Substitutions in a minibinder against an archaeal HEPN domain protein

The site on this archaeal HEPN domain-containing protein posed a mixed chemical problem. Its largely helical surface set aliphatic and aromatic side chains, which suit nonpolar packing, beside acidic and basic groups, which need polar partners or water. All structures and outcomes described here are computational predictions, and none was measured in an assay.

Target sequence: MIVEKAREWLKKAETDLKVANILIREGIYDYSLFHSQQAVEKYLKAFLTYHNKPFGKTHNIPLLLSLCAEIDQSFEDLLKLDFSILFPLGVTIRYPIGREVTEDEAKEAIEIAEKVREFILRKTG

Starting binder sequence: GVSYEEVVEAMEYILEDMEELIEDLEEEVEETGDEDLKYQLIEYKKMYKKFKEEFAEIEKALEAGEPLEKYLGKDGFLGKLVKTKARLYMLLQ

Here is the predicted structure of the unmutated complex.
Amino acid sequence: MIVEKAREWLKKAETDLKVANILIREGIYDYSLFHSQQAVEKYLKAFLTYHNKPFGKTHNIPLLLSLCAEIDQSFEDLLKLDFSILFPLGVTIRYPIGREVTEDEAKEAIEIAEKVREFILRKTG
Amino acid sequence: GVSYEEVVEAMEYILEDMEELIEDLEEEVEETGDEDLKYQLIEYKKMYKKFKEEFAEIEKALEAGEPLEKYLGKDGFLGKLVKTKARLYMLLQ
Repeated sequence: MIVEKAREWLKKAETDLKVANILIREGIYDYSLFHSQQAVEKYLKAFLTYHNKPFGKTHNIPLLLSLCAEIDQSFEDLLKLDFSILFPLGVTIRYPIGREVTEDEAKEAIEIAEKVREFILRKTG
Repeated sequence: GVSYEEVVEAMEYILEDMEELIEDLEEEVEETGDEDLKYQLIEYKKMYKKFKEEFAEIEKALEAGEPLEKYLGKDGFLGKLVKTKARLYMLLQ
């Protein structure tokens, strides 16, 4: 069922966020940040799945956000968040990268992912 | 601290997510016929199988009372899992 598939995306996103928190406690900040990015991606996919909107195999968060906004214009409020923390080298750069990610960067990424989580849960509940 | 159950659930989840990424790579290889991607697909499938076998051994060791910390950190099993998953994800960009 579509609702059940959306719940699977939500559970995956929740677990990515748990992984991000475990990794920050272990001092593995680059992969903590990566998992915050993964959580955001999967929360957006959960919303699109909930509304039966196809997204293919994309991992492009800006594209996923634009697809969400086509369904619900309030996603423009999410666009006000500074997603640049999730992409230290640009929108197409993925992690891990060849530079040190700071604890503060990893924490900020978790905060962004938590804000996305709260927004998506309100829209899929 | 981190609980045993949380870490085991995280490891299991990362393996599931890695399996889905491998399926995505399979589709990319089928669509493009890219020989370099085909070679990498074979290597990631081998790594995934090995990680699954190691995870099963780790679950048994943890149930037998082995310390959780042994598998944490960037050079432990969890660190190797997340690093490999991230590299596979990057390949699909």

The 93-residue starting binder met the target mainly through helix 1, helix 3 and nearby loops. Each mutant was made from, and compared with, the current lead, initially the starting binder. All substitutions were in the binder.

1. Y13N, L72H and K83M together were disfavored by the calculation. In helix 1, Tyr13 had packed on target Lys12, Thr15 and Asp16 and hydrogen-bonded to Asp16, Lys42 and the Lys12 backbone. The shorter Asn13 reached only Thr15. That loss probably outweighed a new hydrogen bond from loop residue His72 to target Glu26, while Met83 preserved the packing on target Tyr31.

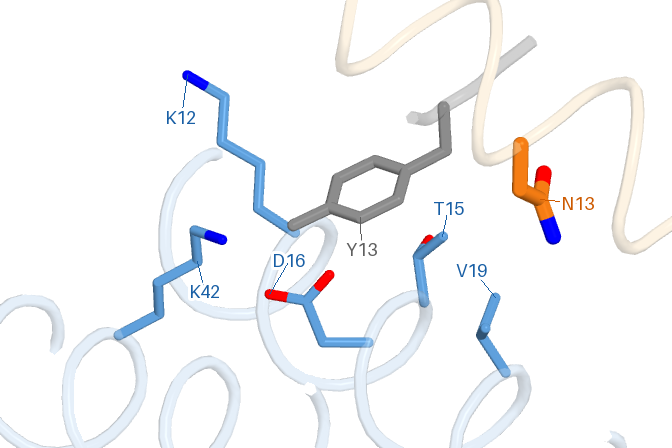
Y13N near target Lys12, Thr15, Asp16 and Lys42, with the old side chain gray, the new one orange and target residues blue. The close-ups each come from a single predicted structure, whose polar contacts are dashed; the description keeps to bonds found in a majority of the models.

2. The calculation strongly disfavored I14F, L78V and Q93R. Binder Ile14, Leu78 and Gln93 had rested against target Val19, Leu23 and His59, respectively. The mutant could not be placed reliably on the target, so no new contacts were available to explain the result.

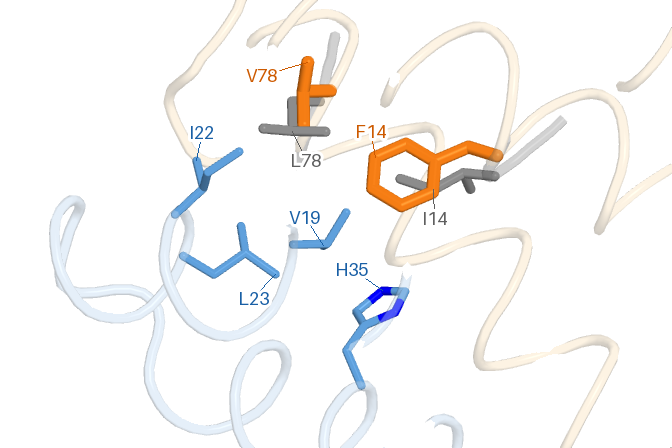
I14F and L78V with target Val19, Ile22, Leu23 and His35.

3. D24N, E27M and A86E were disfavored. Met27 in helix 1 gave up the salt bridge to target Lys57, and Asn24 lost an already marginal contact. In helix 3, Glu86 packed on target Tyr31 and Phe34 as alanine had, but placing a carboxylate against these rings may have been costly.

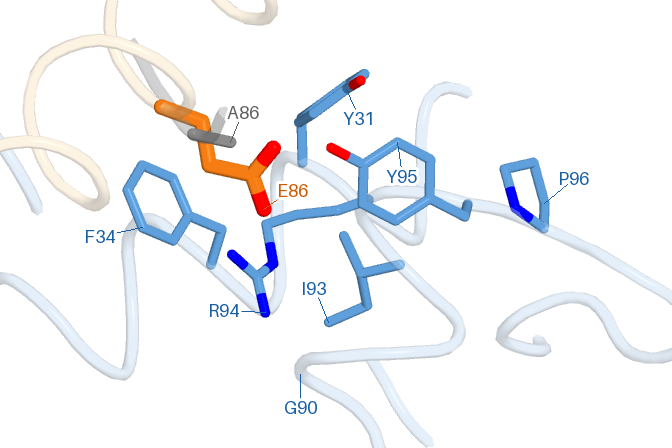
A86E with target Tyr31, Phe34, Arg94 and Tyr95.

4. Combining D17N, L78I and Y89F gave a strongly disfavored mutant. Phe89 in helix 3 kept the packing on target Phe34, Gln38 and His59 but, lacking a hydroxyl, lost the hydrogen bonds to Glu41 and the His59 backbone. Neutral Asn17 surrendered a salt bridge to target Lys42, and Ile78 no longer packed on target Leu23. Any of these losses could have contributed.

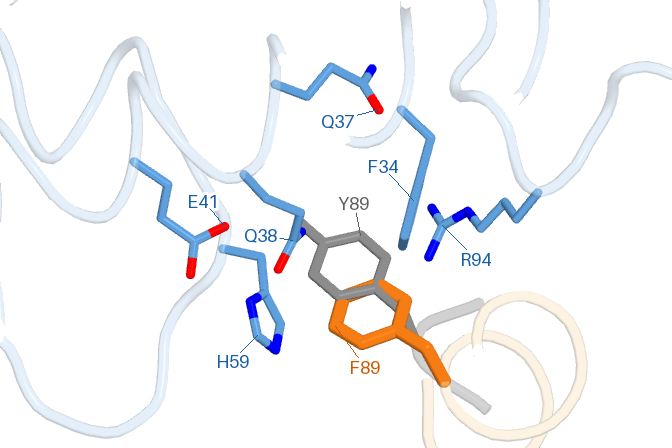
Y89F with target Phe34, Gln38, Glu41 and His59.

5. V2E, L72K and Y89E were also strongly disfavored by the calculation. The binder shifted, and Glu89 traded most of the tyrosine's contacts for a salt bridge to target Lys42, close to the like-charged Asp16. Glu2 left target Ile22 and Arg25, and binder Tyr13 lost its hold on target Lys12 and Asp16. A salt bridge from Lys72 to target Glu26 evidently did not compensate.

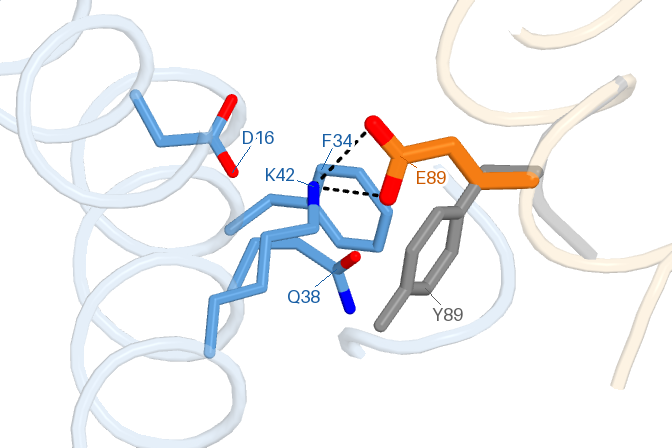
Y89E with target Asp16, Phe34, Gln38 and Lys42, the old binder laid onto the new pose.

6. For V82A, K85T and Y89F, all in helix 3, the calculation was strongly unfavorable. Lys85 had formed a salt bridge with target Asp16 and a hydrogen bond with His35, whereas Thr85 found no stable partner. Ala82 no longer reached target His35, and Phe89 again lacked the tyrosine's hydrogen bonds. The helix thus shed polar contacts without gaining packing, a plausible cause.

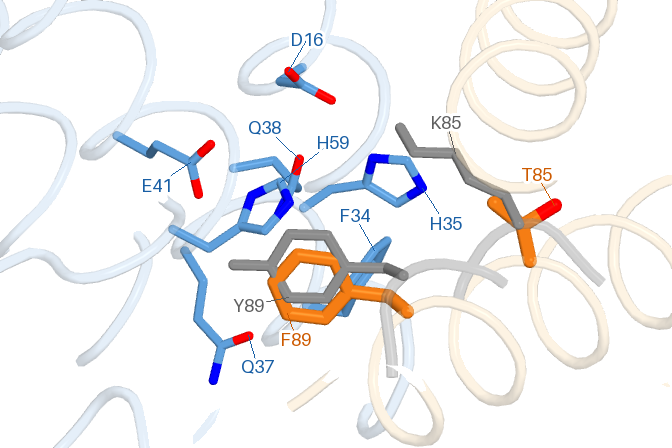
Y89F and K85T with target Asp16, Phe34, His35 and Glu41.

7. The mutant carrying L21K, E27Y and Y89R was strongly disfavored. Arg89 retained the tyrosine's packing, formed a salt bridge with target Glu41 and hydrogen-bonded to His59. However, neither Lys21 nor Tyr27 engaged the target, and the salt bridges from binder residues 17, 27 and 85 disappeared. The local gain apparently came with a wider loss of charge pairing.

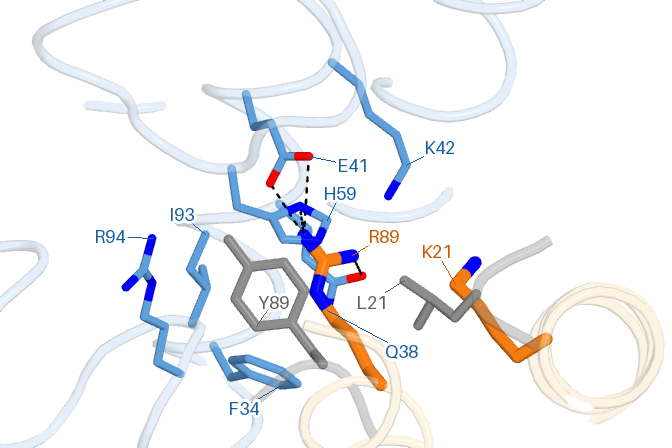
Y89R and L21K with target Phe34, Gln38, Glu41 and His59.

8. V2F, L21S and Y89S were disfavored relative to the current lead. Phe2, in the N-terminal loop, added target Asn21 to the packing on Ile22 and Arg25. Ser21 lost a faint contact with target His59, and the small Ser89 only grazed target Phe34 and Arg94. Nothing replaced the tyrosine's packing, which may explain the outcome.

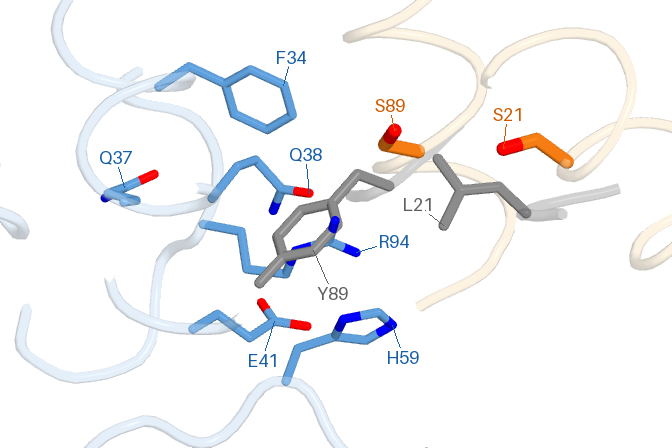
Y89S and L21S with target Phe34, Gln38, His59 and Arg94.

9. Y89E, M90Q and Q93N, near the C-terminus, were strongly disfavored. Gln90 added hydrogen bonds to the backbone of target Ile93, Arg94 and Tyr95, and Asn93 added one to His59. Yet Glu89 again paired with target Lys42 beside Asp16, and binder Tyr13 again lost Lys12 and Asp16. The recurrence suggested that an acid at position 89 disturbed the neighboring polar network.

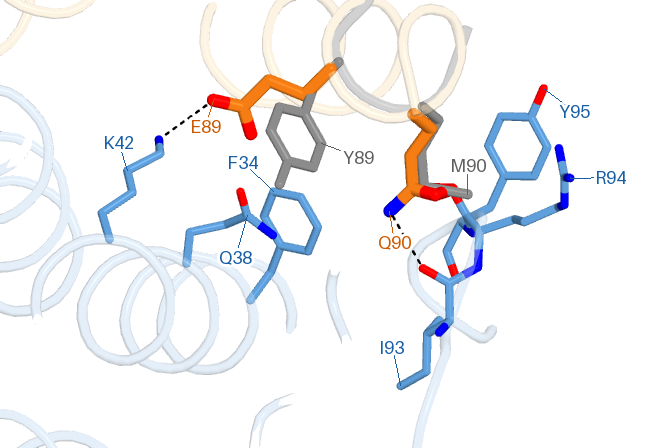
Y89E and M90Q with target Lys42, Ile93, Arg94 and Tyr95, the old binder laid onto the new pose.

10. The calculation disfavored E27K, L72I and A86S. Charge reversal at position 27 removed the salt bridge to target Lys57, and binder Asp17 lost target Lys42. Ile72 still packed on target Glu26, and Ser86 on Tyr31 and Phe34. The lost charge pairs, and perhaps a hydroxyl on an aromatic surface, were the likely costs.

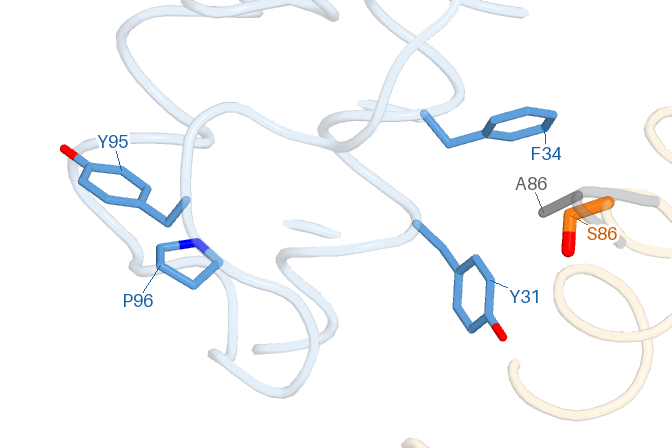
A86S with target Tyr31, Phe34, Tyr95 and Pro96.

11. K74R, Y89T and M90Y were favored by the calculation, and this mutant became the current lead. Loop residue Arg74 kept the packing on target Ile28 and added a salt bridge to Asp30. Thr89 retained only target Phe34, but Tyr90 packed on Phe34, Ile93 and Arg94, where methionine had met Arg94 and Tyr95. Binder Glu6 also paired with target Arg25. The new ring may have offset the one removed, although no substitution was tested alone.

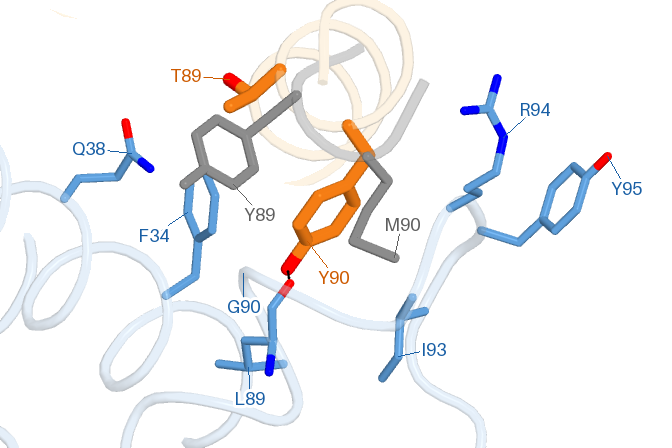
M90Y and Y89T with target Phe34, Gln38, Ile93 and Arg94.

12. Against the new lead, V2W, K83F and Y90H were disfavored. The smaller, more polar His90 kept target Arg94 but lost Phe34 and Ile93, consistent with a need for broad packing there. Trp2 added only target Asn21, Phe83 remained on target Tyr31, and the bridge from binder Glu6 to target Arg25 was lost.

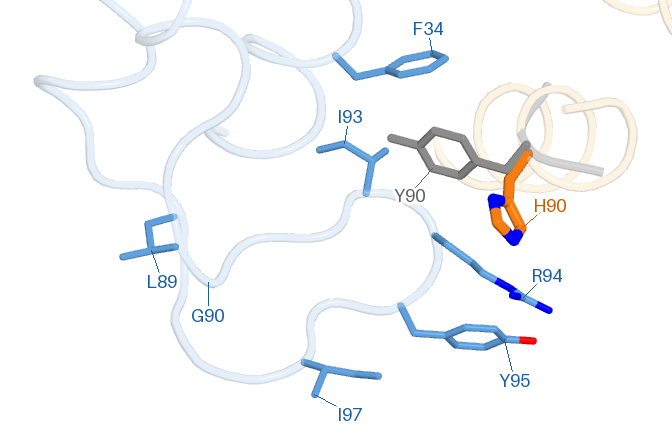
Y90H with target Phe34, Ile93, Arg94 and Tyr95.

13. A10S, K83E and A86M likewise gave a disfavored mutant. Ser10 in helix 1 remained peripheral, while Glu83 still packed on target Tyr31, and Met86 on Tyr31 and Phe34. Binder Tyr90 gained target Tyr95 and Pro96, but Leu78 lost target Leu23. The bulkier methionine may have displaced helix 3, though the contacts did not settle the cause.

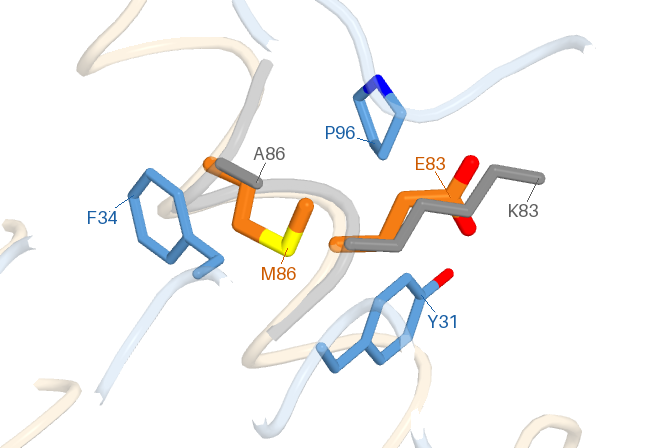
A86M and K83E with target Tyr31, Phe34 and Pro96.

14. The calculation went against D17T, L72M and R74Y. Tyr74 packed more widely, on target Ile28, Asp30 and Tyr31, but exchanged the Asp30 salt bridge for a hydrogen bond. Thr17 only brushed target Thr15, Met72 stayed on target Glu26, and binder Glu20 lost its bridge to target Lys12. The added packing seemingly did not repay the lost charge pairs.

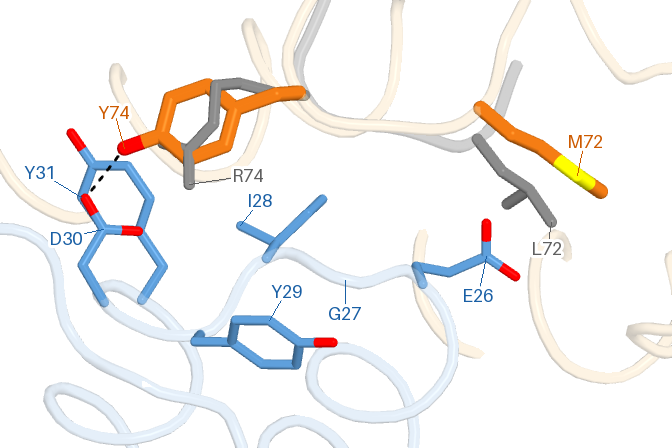
R74Y and L72M with target Glu26, Ile28, Asp30 and Tyr31.

15. G73A, R74H and K85Y were strongly disfavored by the calculation. His74 kept target Ile28 but lost the Asp30 salt bridge. Tyr85 packed on target Phe34 and His35 in place of the lysine's polar bonds to Asp16 and His35. Ala73 made no lasting contact and may have restricted a loop that glycine had left flexible.

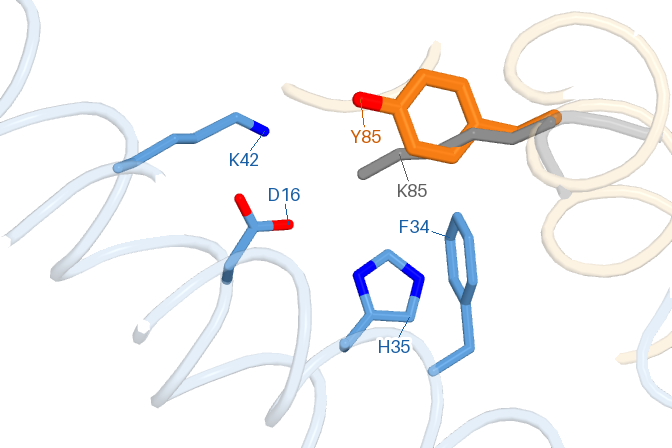
K85Y with target Asp16, Phe34, His35 and Lys42.

16. The calculation favored D17E, V82A and K85L, which were carried forward. Asp17 had sat near the like-charged target Asp16, whereas the longer Glu17 formed salt bridges with target Lys12 and Lys42. Leu85 gave up target Asp16 and His35 to pack on Phe34, and Ala82 kept target Leu23 and Tyr31. Binder Tyr90 gained target Tyr95, while Ile14 lost target Val19. Since V82A had also appeared in mutant 6, its effect could not be separated from that of its companions.

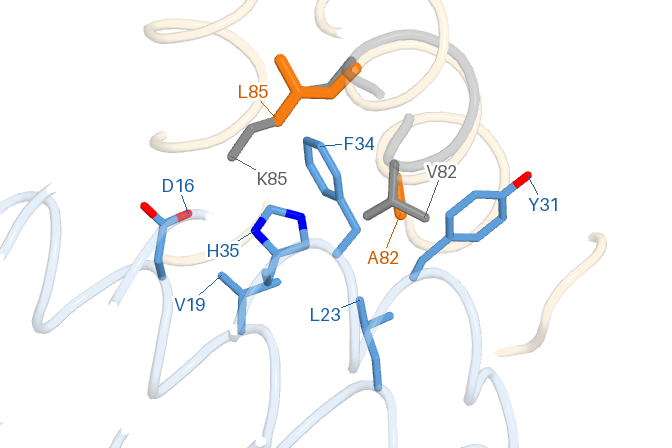
V82A and K85L with target Leu23, Tyr31, Phe34 and His35.

Mutant 16 was the best design overall, combining D17E, K74R, V82A, K85L, Y89T and M90Y. The calculation strongly favored it over the starting binder and predicted its interface with confidence.

Final binder sequence: GVSYEEVVEAMEYILEEMEELIEDLEEEVEETGDEDLKYQLIEYKKMYKKFKEEFAEIEKALEAGEPLEKYLGRDGFLGKLAKTLARLTYLLQ

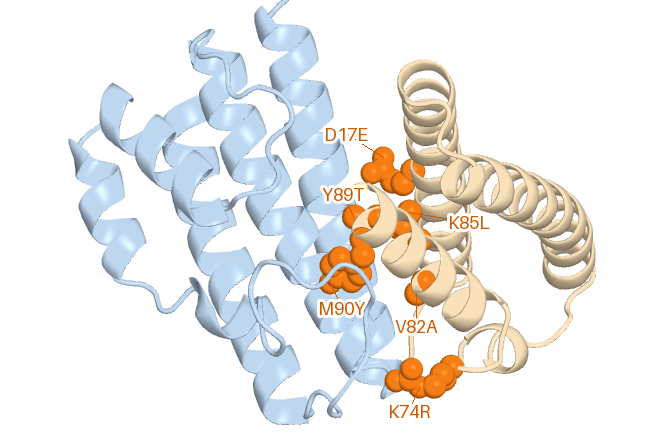
The final complex, with the target pale blue, the binder pale orange and side chains that differ from the start as orange spheres.

The predictions favored a binder that packed helix 3 against target Leu23, Tyr31 and Phe34. Leu78 and Leu85 supplied aliphatic bulk, small Ala82, Ala86 and Thr89 lay alongside, and Tyr90 covered target Phe34, Arg94, Tyr95 and Pro96. Around this core, they favored matched polar groups: binder Tyr13 hydrogen-bonded to target Asp16 and Lys42, Glu17 and Glu20 reached the target's Lys12 and Lys42 patch, and Arg74 paired with target Asp30.

Because substitutions were always made in groups, the cautions are inferences. The predictions argued against shortening binder Tyr13, placing an acid at 89, enlarging Ala86 or making it polar, and removing the charge at 17 or 74. Binder Lys85 and Tyr89 could be replaced despite their polar bonds, but the mutants favored after such a change were those that also gained packing on target Phe34 and salt bridges elsewhere.